# Designing a helical minibinder against a CopC family protein

The surface covered by the binder is a patch of strands and adjoining loops on a copper resistance CopC family protein from Alphaproteobacteria. Small polar residues lie there among prolines, valines and a few charged side chains. The binder, 63 residues long, lays two helices across it.

Target sequence, possibly one domain of the protein: MFNRLVPIAAIVTLATVSAAQAHTQLVSANPAPNSTVATAPGVYVLTFNERVLPRFVTLEVTGPGGAALHVADITVDPQNPARISAPVHGGGQPGVYRVAWTAAGSDMHRMSGSYTFTVRP

Starting binder sequence: QQREQQEYYREQLAAMRRRQRYLRGYPGDPGNRRAALRLARRWYRALLRQYRRQQREWRRQQQ

Here is the predicted structure of the unmutated complex.
Amino acid sequence: MFNRLVPIAAIVTLATVSAAQAHTQLVSANPAPNSTVATAPGVYVLTFNERVLPRFVTLEVTGPGGAALHVADITVDPQNPARISAPVHGGGQPGVYRVAWTAAGSDMHRMSGSYTFTVRP
Amino acid sequence: QQREQQEYYREQLAAMRRRQRYLRGYPGDPGNRRAALRLARRWYRALLRQYRRQQREWRRQQQ
């Protein structure tokens, strides 16, 4: 006789995927993923779903035509350790920019990702 | 270890000082420059407060 909510237990099992989501993922950024901006900022800001370990954070920025931009010192927000920022030199040219990141949370499992944004004055 | 934590703070403070120097001469949009400077100064002050708190706590534990 079927009268129990067994499907709920299966959803709880998907909550263990939530434990895998304790792995670091990008939540938001400035410039934002898939956005178009009139001017690129001098400092990029990335926000993650969890606290990040400063020594595991990397950031690479590629401008239009594949030019690697200089990314200066990456720092973690002392009042929100899920947020990082770094100066990125250049970025005045119109076109598509790609941001590639790596980061790790307390479990030290390194994650990576990338996104683009467009500069169109 | 407290030594590693103190070095982390010193490195981050130095990085924020370098950022402020760069931003003062930043040739881009003045609004973006001002916003980035405000953020950098806010982070620097917060980081400095945390660093000083850690130094005080470390001194107490050594007594």

All structures and outcomes here are computed by structure prediction, not measured. Each trial makes one substitution in the working design, the best binder so far, and is judged against it.

## Trial 1: R18L

R18, on the binder's first helix, forms a salt bridge with target D73. With R18L, predicted affinity falls sharply. Leucine makes no stable contact with the target, and binder Q50 loses its packing against target P78. Binder W43 gains a hydrogen bond to target D77, but this apparently cannot replace the charge pair.

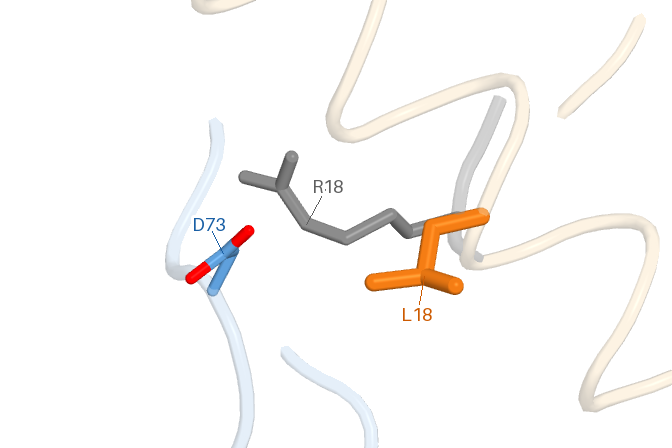
R18L near target D73, with the old side chain in gray, the new one in orange and the target in blue. The close-ups each come from a single predicted structure, whose polar contacts are dashed; a bond that most other predictions lack is treated as absent in the text.

## Trial 2: M16Y

Binder M16, also on the first helix, rests against target T75. M16Y seems to hurt predicted binding badly. The model can no longer place the binder with confidence. A rigid aromatic ring may not fit where flexible methionine does.

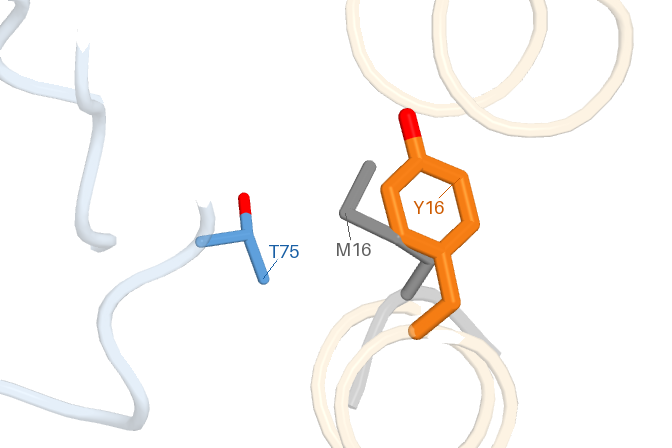
M16Y beside target T75.

## Trial 3: E4Q

E4, near the binder's N-terminus, has no lasting contact with the target. Under E4Q, modelled binding deteriorates greatly, and no reliable binding arrangement emerges. The contacts do not explain this.

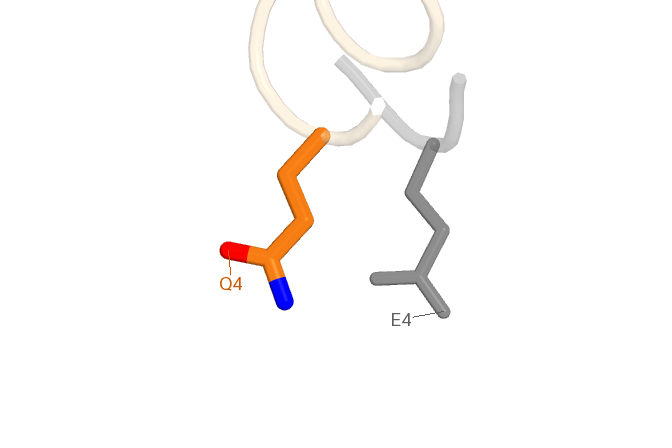
E4Q, with no target residue close enough to draw.

## Trial 4: N32R

N32, on the binder's second helix, hydrogen-bonds to target T39. With N32R, computed affinity drops steeply. Arginine finds no stable partner. Binder R19 now touches target V43, but binder L23 and A36 lose that residue, and W43 loses target I84. A short polar side chain probably holds this edge in place better than a long one.

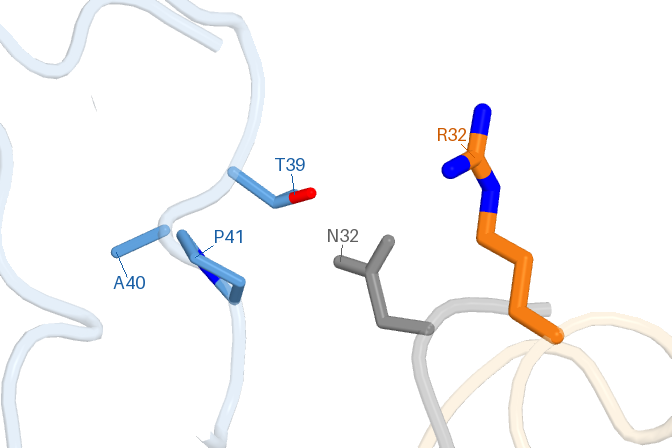
N32R with target T39, A40 and P41.

## Trial 5: A15P

Binder A15 sits against target D73. A15P appears very damaging to predicted binding, leaving the binder's placement uncertain. Proline lacks the amide hydrogen that a helix needs, so it likely distorts the first helix where it meets the target.

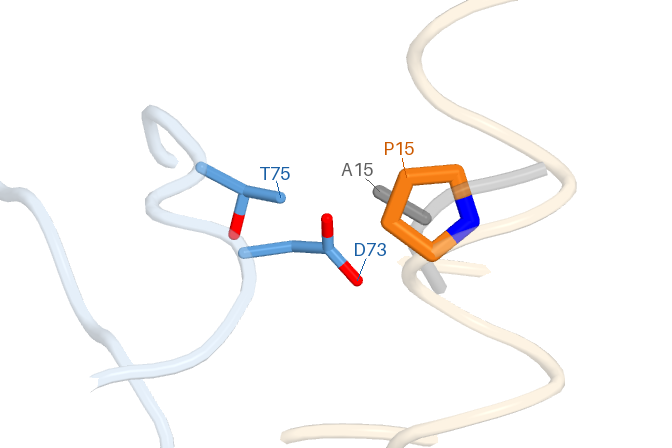
A15P near target D73 and T75.

## Trial 6: R18N

R18N replaces the binder's salt-bridge partner for target D73 with a short, neutral amide. Modelled binding becomes much weaker. Asparagine only grazes D73, although binder R19 gains contact with target V43. Together with R18L, this suggests that the position needs arginine's reach, its charge, or both.

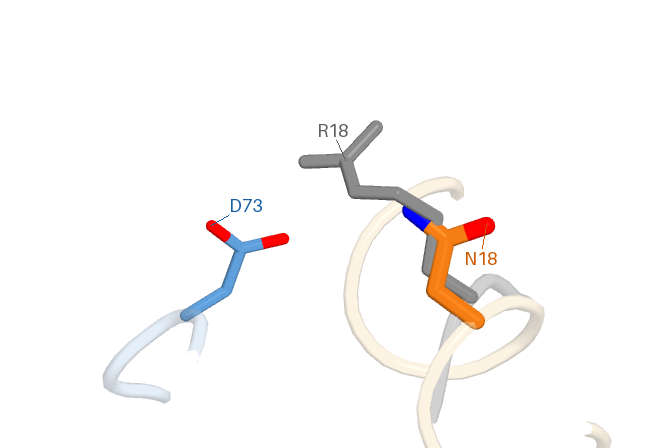
R18N and target D73.

## Trial 7: R19Y

Binder R19, on the first helix, hydrogen-bonds to the target backbone at D73 and S85 and to the side chains of T75 and S85. It also lies against S85 and P87. With R19Y, predicted affinity falls a long way. No dependable model of the complex results. Tyrosine is probably too bulky and rigid to reproduce this network.

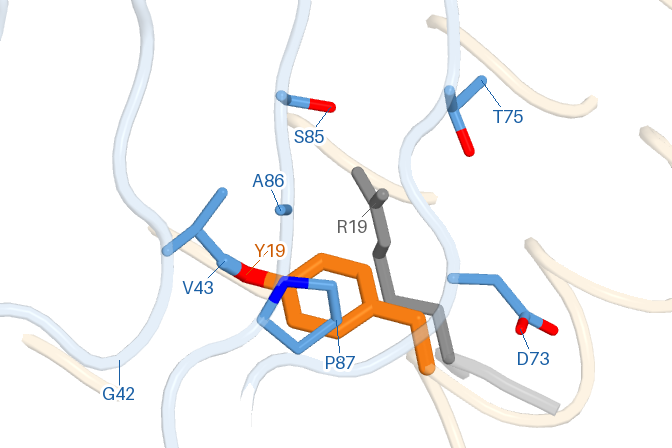
R19Y among target G42, V43, D73, T75, S85, A86 and P87.

## Trial 8: A46D

A46, on the binder's second helix, nestles against target P78 and Q79. A46D seems to harm computed binding severely, and the binder has no well-defined position. Pressing a carboxylate against a proline ring would likely strip away water without offering a compensating partner.

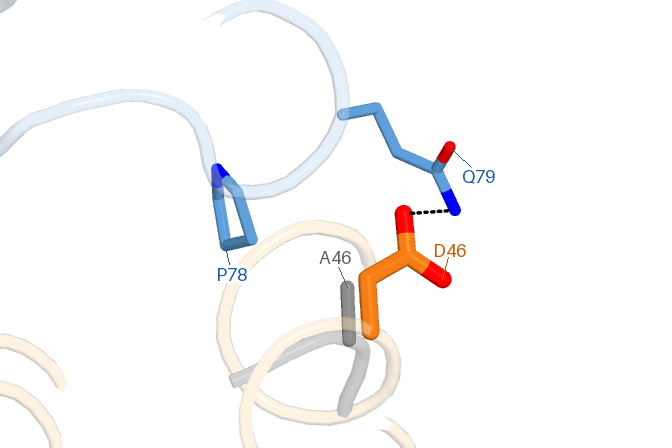
A46D beside target P78 and Q79.

## Trial 9: E4G

E4G removes the side chain of binder E4, which does not steadily touch the target. Predicted binding deteriorates markedly. Glycine makes no stable contact either, and distant Q50 loses its packing against target P78. Both substitutions here remove a negative charge, which might stabilize the start of the helix, but the contacts offer no clear cause.

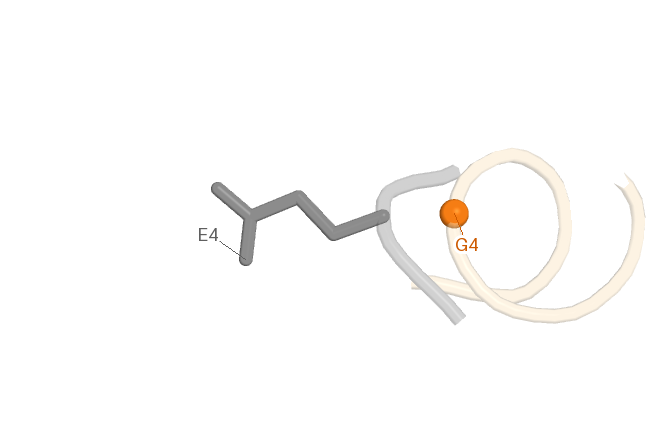
E4G, too far from the target for any of its residues to be drawn.

## Trial 10: R49M

R49, on the binder's second helix, just brushes target Q79. With R49M, predicted affinity rises, and the substitution enters the working design. Methionine has no persistent target contact, so no new interaction accounts for the gain. Removing one charge from an arginine-rich helix may reduce repulsion within the binder.

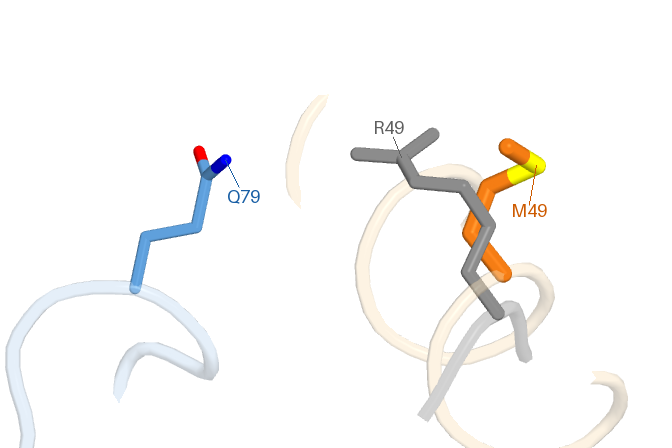
R49M near target Q79.

## Trial 11: Q50H

Binder Q50, on the second helix, lies against target P78 and hydrogen-bonds to its backbone. Q50H looks highly unfavorable for modelled binding. Histidine hardly reaches P78. Binder Y26 also loses its hydrogen bond to the target G42 backbone, while A36 and W43 lose contact with target V43 and R83, respectively. The ring probably cannot match glutamine's hydrogen-bond geometry.

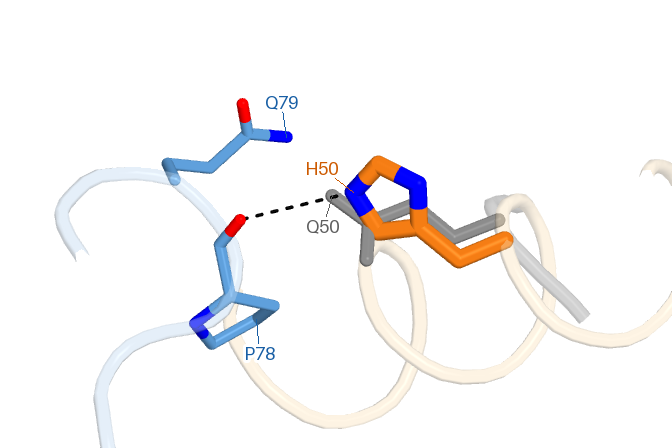
Q50H with target P78 and Q79.

## Trial 12: Q12M

Q12, on the binder's first helix, leans on target T75. Under Q12M, computed binding worsens considerably. Methionine still touches T75, but binder Q50 no longer rests on target P78. The amide may contribute something that nonpolar contact alone cannot.

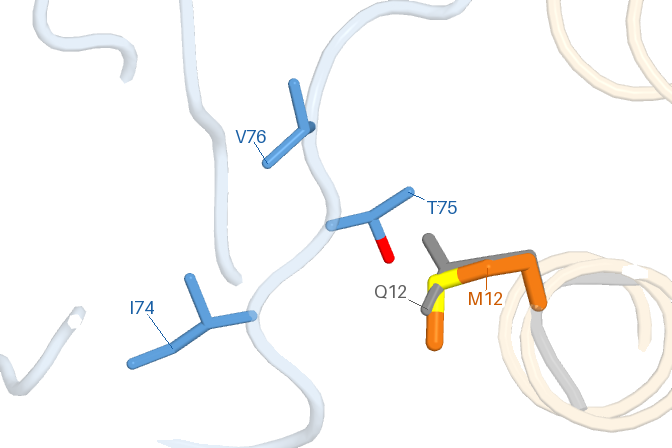
Q12M next to target I74, T75 and V76.

## Trial 13: Q50E

Q50E puts a carboxylate in place of the binder amide that hydrogen-bonds to the target P78 backbone. Predicted affinity drops sharply. Glutamate keeps no stable target contact. It has glutamine's shape but cannot donate to a backbone carbonyl, so this result and Q50H suggest a need for a precisely placed donor.

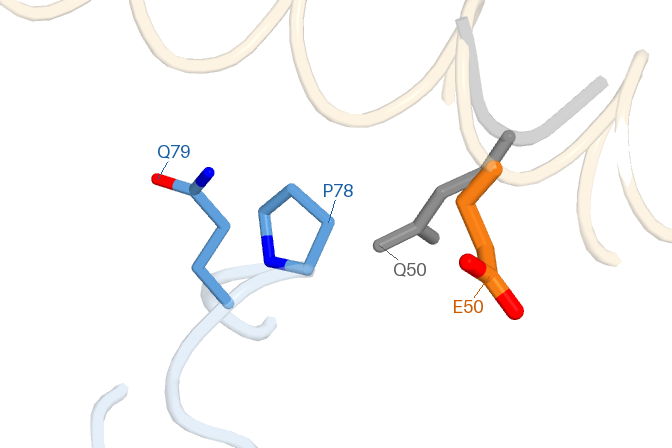
Q50E beside target P78 and Q79.

## Trial 14: Q12H

Q12H offers a polar ring where binder Q12 meets target T75. It seems to hurt modelled binding greatly. Histidine retains the T75 contact, so the contacts leave the loss unexplained. As with methionine, merely touching T75 appears insufficient.

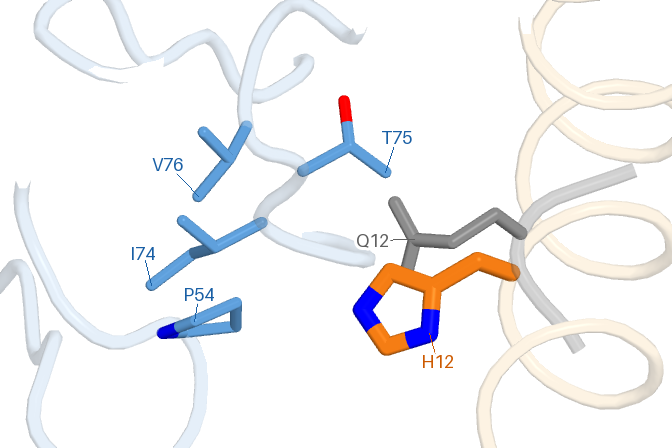
Q12H with target P54, I74, T75 and V76.

## Trial 15: Q12D

Q12D shortens the binder side chain touching target T75 and makes it acidic. Predicted binding deteriorates severely, with no trustworthy placement of the binder. Nearby target aspartates may add repulsion, but the common inference from the substitutions here is that glutamine's length and neutral amide both matter.

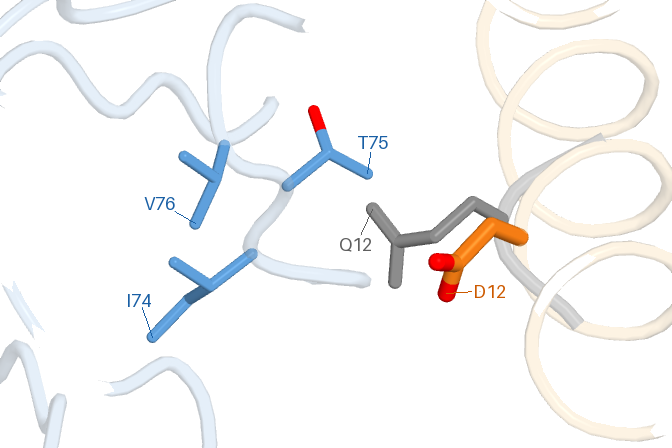
Q12D laid onto the earlier design's pose, near target I74, T75 and V76.

## Trial 16: Y22S

Binder Y22, late in the first helix, lies against target P87 and H89. With Y22S, computed affinity falls steeply, and the model cannot settle on a bound arrangement. Serine is probably too small to cover the two target rings.

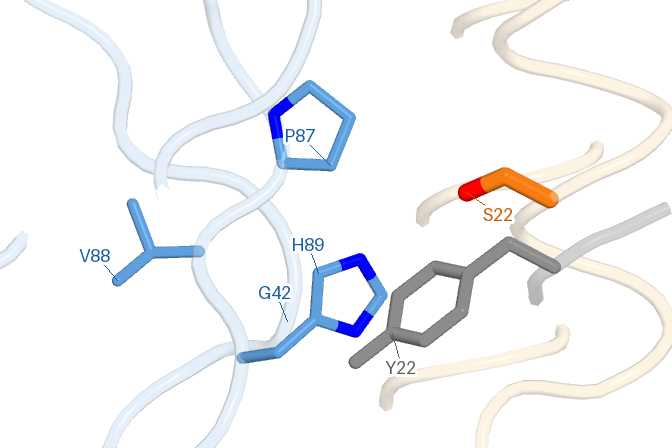
Y22S near target G42, P87, V88 and H89.

## Trial 17: R19Q

In the working design, binder R19 touches target V43, S85 and P87. It hydrogen-bonds to the D73 and S85 backbone and the T75 and S85 side chains. R19Q seems to help predicted binding and is carried forward.

Glutamine keeps all those hydrogen bonds and now packs against D73, T75 and P87. Binder Q12, M16 and R18 gain packing with target P54, P78 and D73, respectively. Meanwhile, Y26 loses its bond to the target G42 backbone, and W43 loses target T75. Unlike tyrosine, a compact amide can apparently satisfy the network, perhaps letting the first helix sit closer.

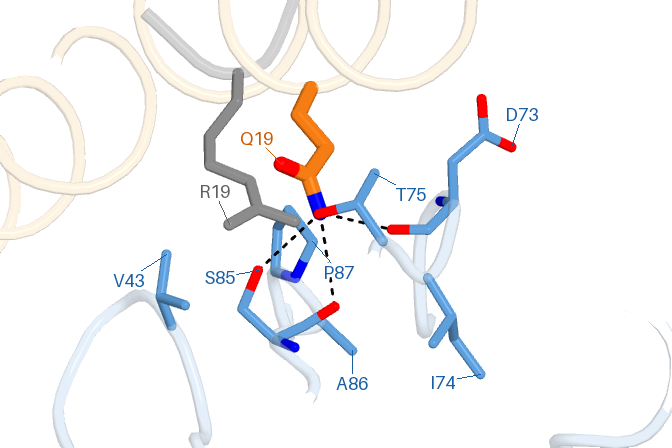
R19Q among target V43, D73, I74, T75, S85, A86 and P87.

## Trial 18: A46V

Binder A46 presents a methyl group to target P78 and Q79. With A46V, modelled binding improves, and valine joins the working design. It touches the same residues, although binder M16 loses its contact with P78. Given the result with aspartate, the likely benefit is a little more nonpolar surface against the proline.

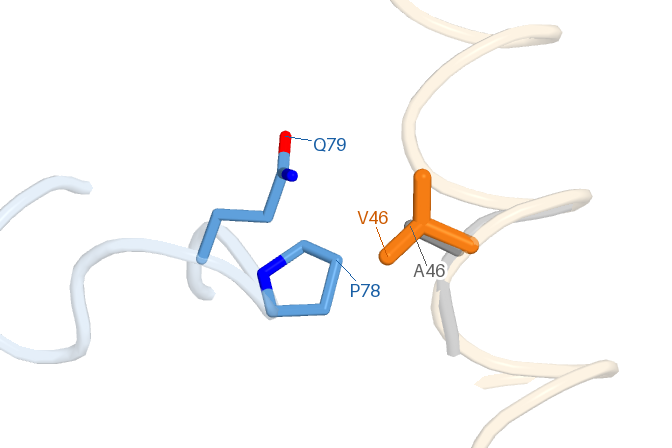
A46V beside target P78 and Q79.

## What this target wants from a binder

The best design combines R49M, R19Q and A46V. Its interface is modelled with confidence, and its predicted binding is far better than that of the starting design.

Final binder sequence: QQREQQEYYREQLAAMRRQQRYLRGYPGDPGNRRAALRLARRWYRVLLMQYRRQQREWRRQQQ

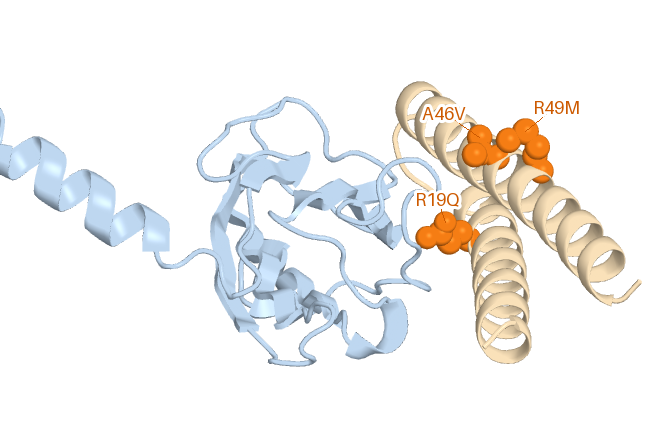
The final complex, with the target in pale blue, the binder in pale orange and the side chains that differ from the start as orange spheres.

On the binder's first helix, the predictions favor glutamine at 19, bonding to target D73, T75 and S85, and arginine at 18, pairing with D73. They also favor glutamine at 12, which in the final model hydrogen-bonds to the target V76 backbone. Small A15 and flexible M16 suit target D73 and T75, while aromatic Y22 covers P87 and H89 and now reaches H70 and A72.

On the second helix, they favor asparagine at 32 for target T39, a modest nonpolar side chain at 46 against P78, and glutamine at 50 for the P78 backbone. Methionine is preferred to arginine at peripheral position 49. Binder W43 spans target V76 to P78 and R83 to S85, although its importance is untested.

The predictions argue against proline at binder position 15, tyrosine at 16 or 19, acidic residues at 12, 46 or 50, lengthening N32 and shrinking Y22. They also favor keeping E4, a reminder that a residue without target contacts is not necessarily free to change.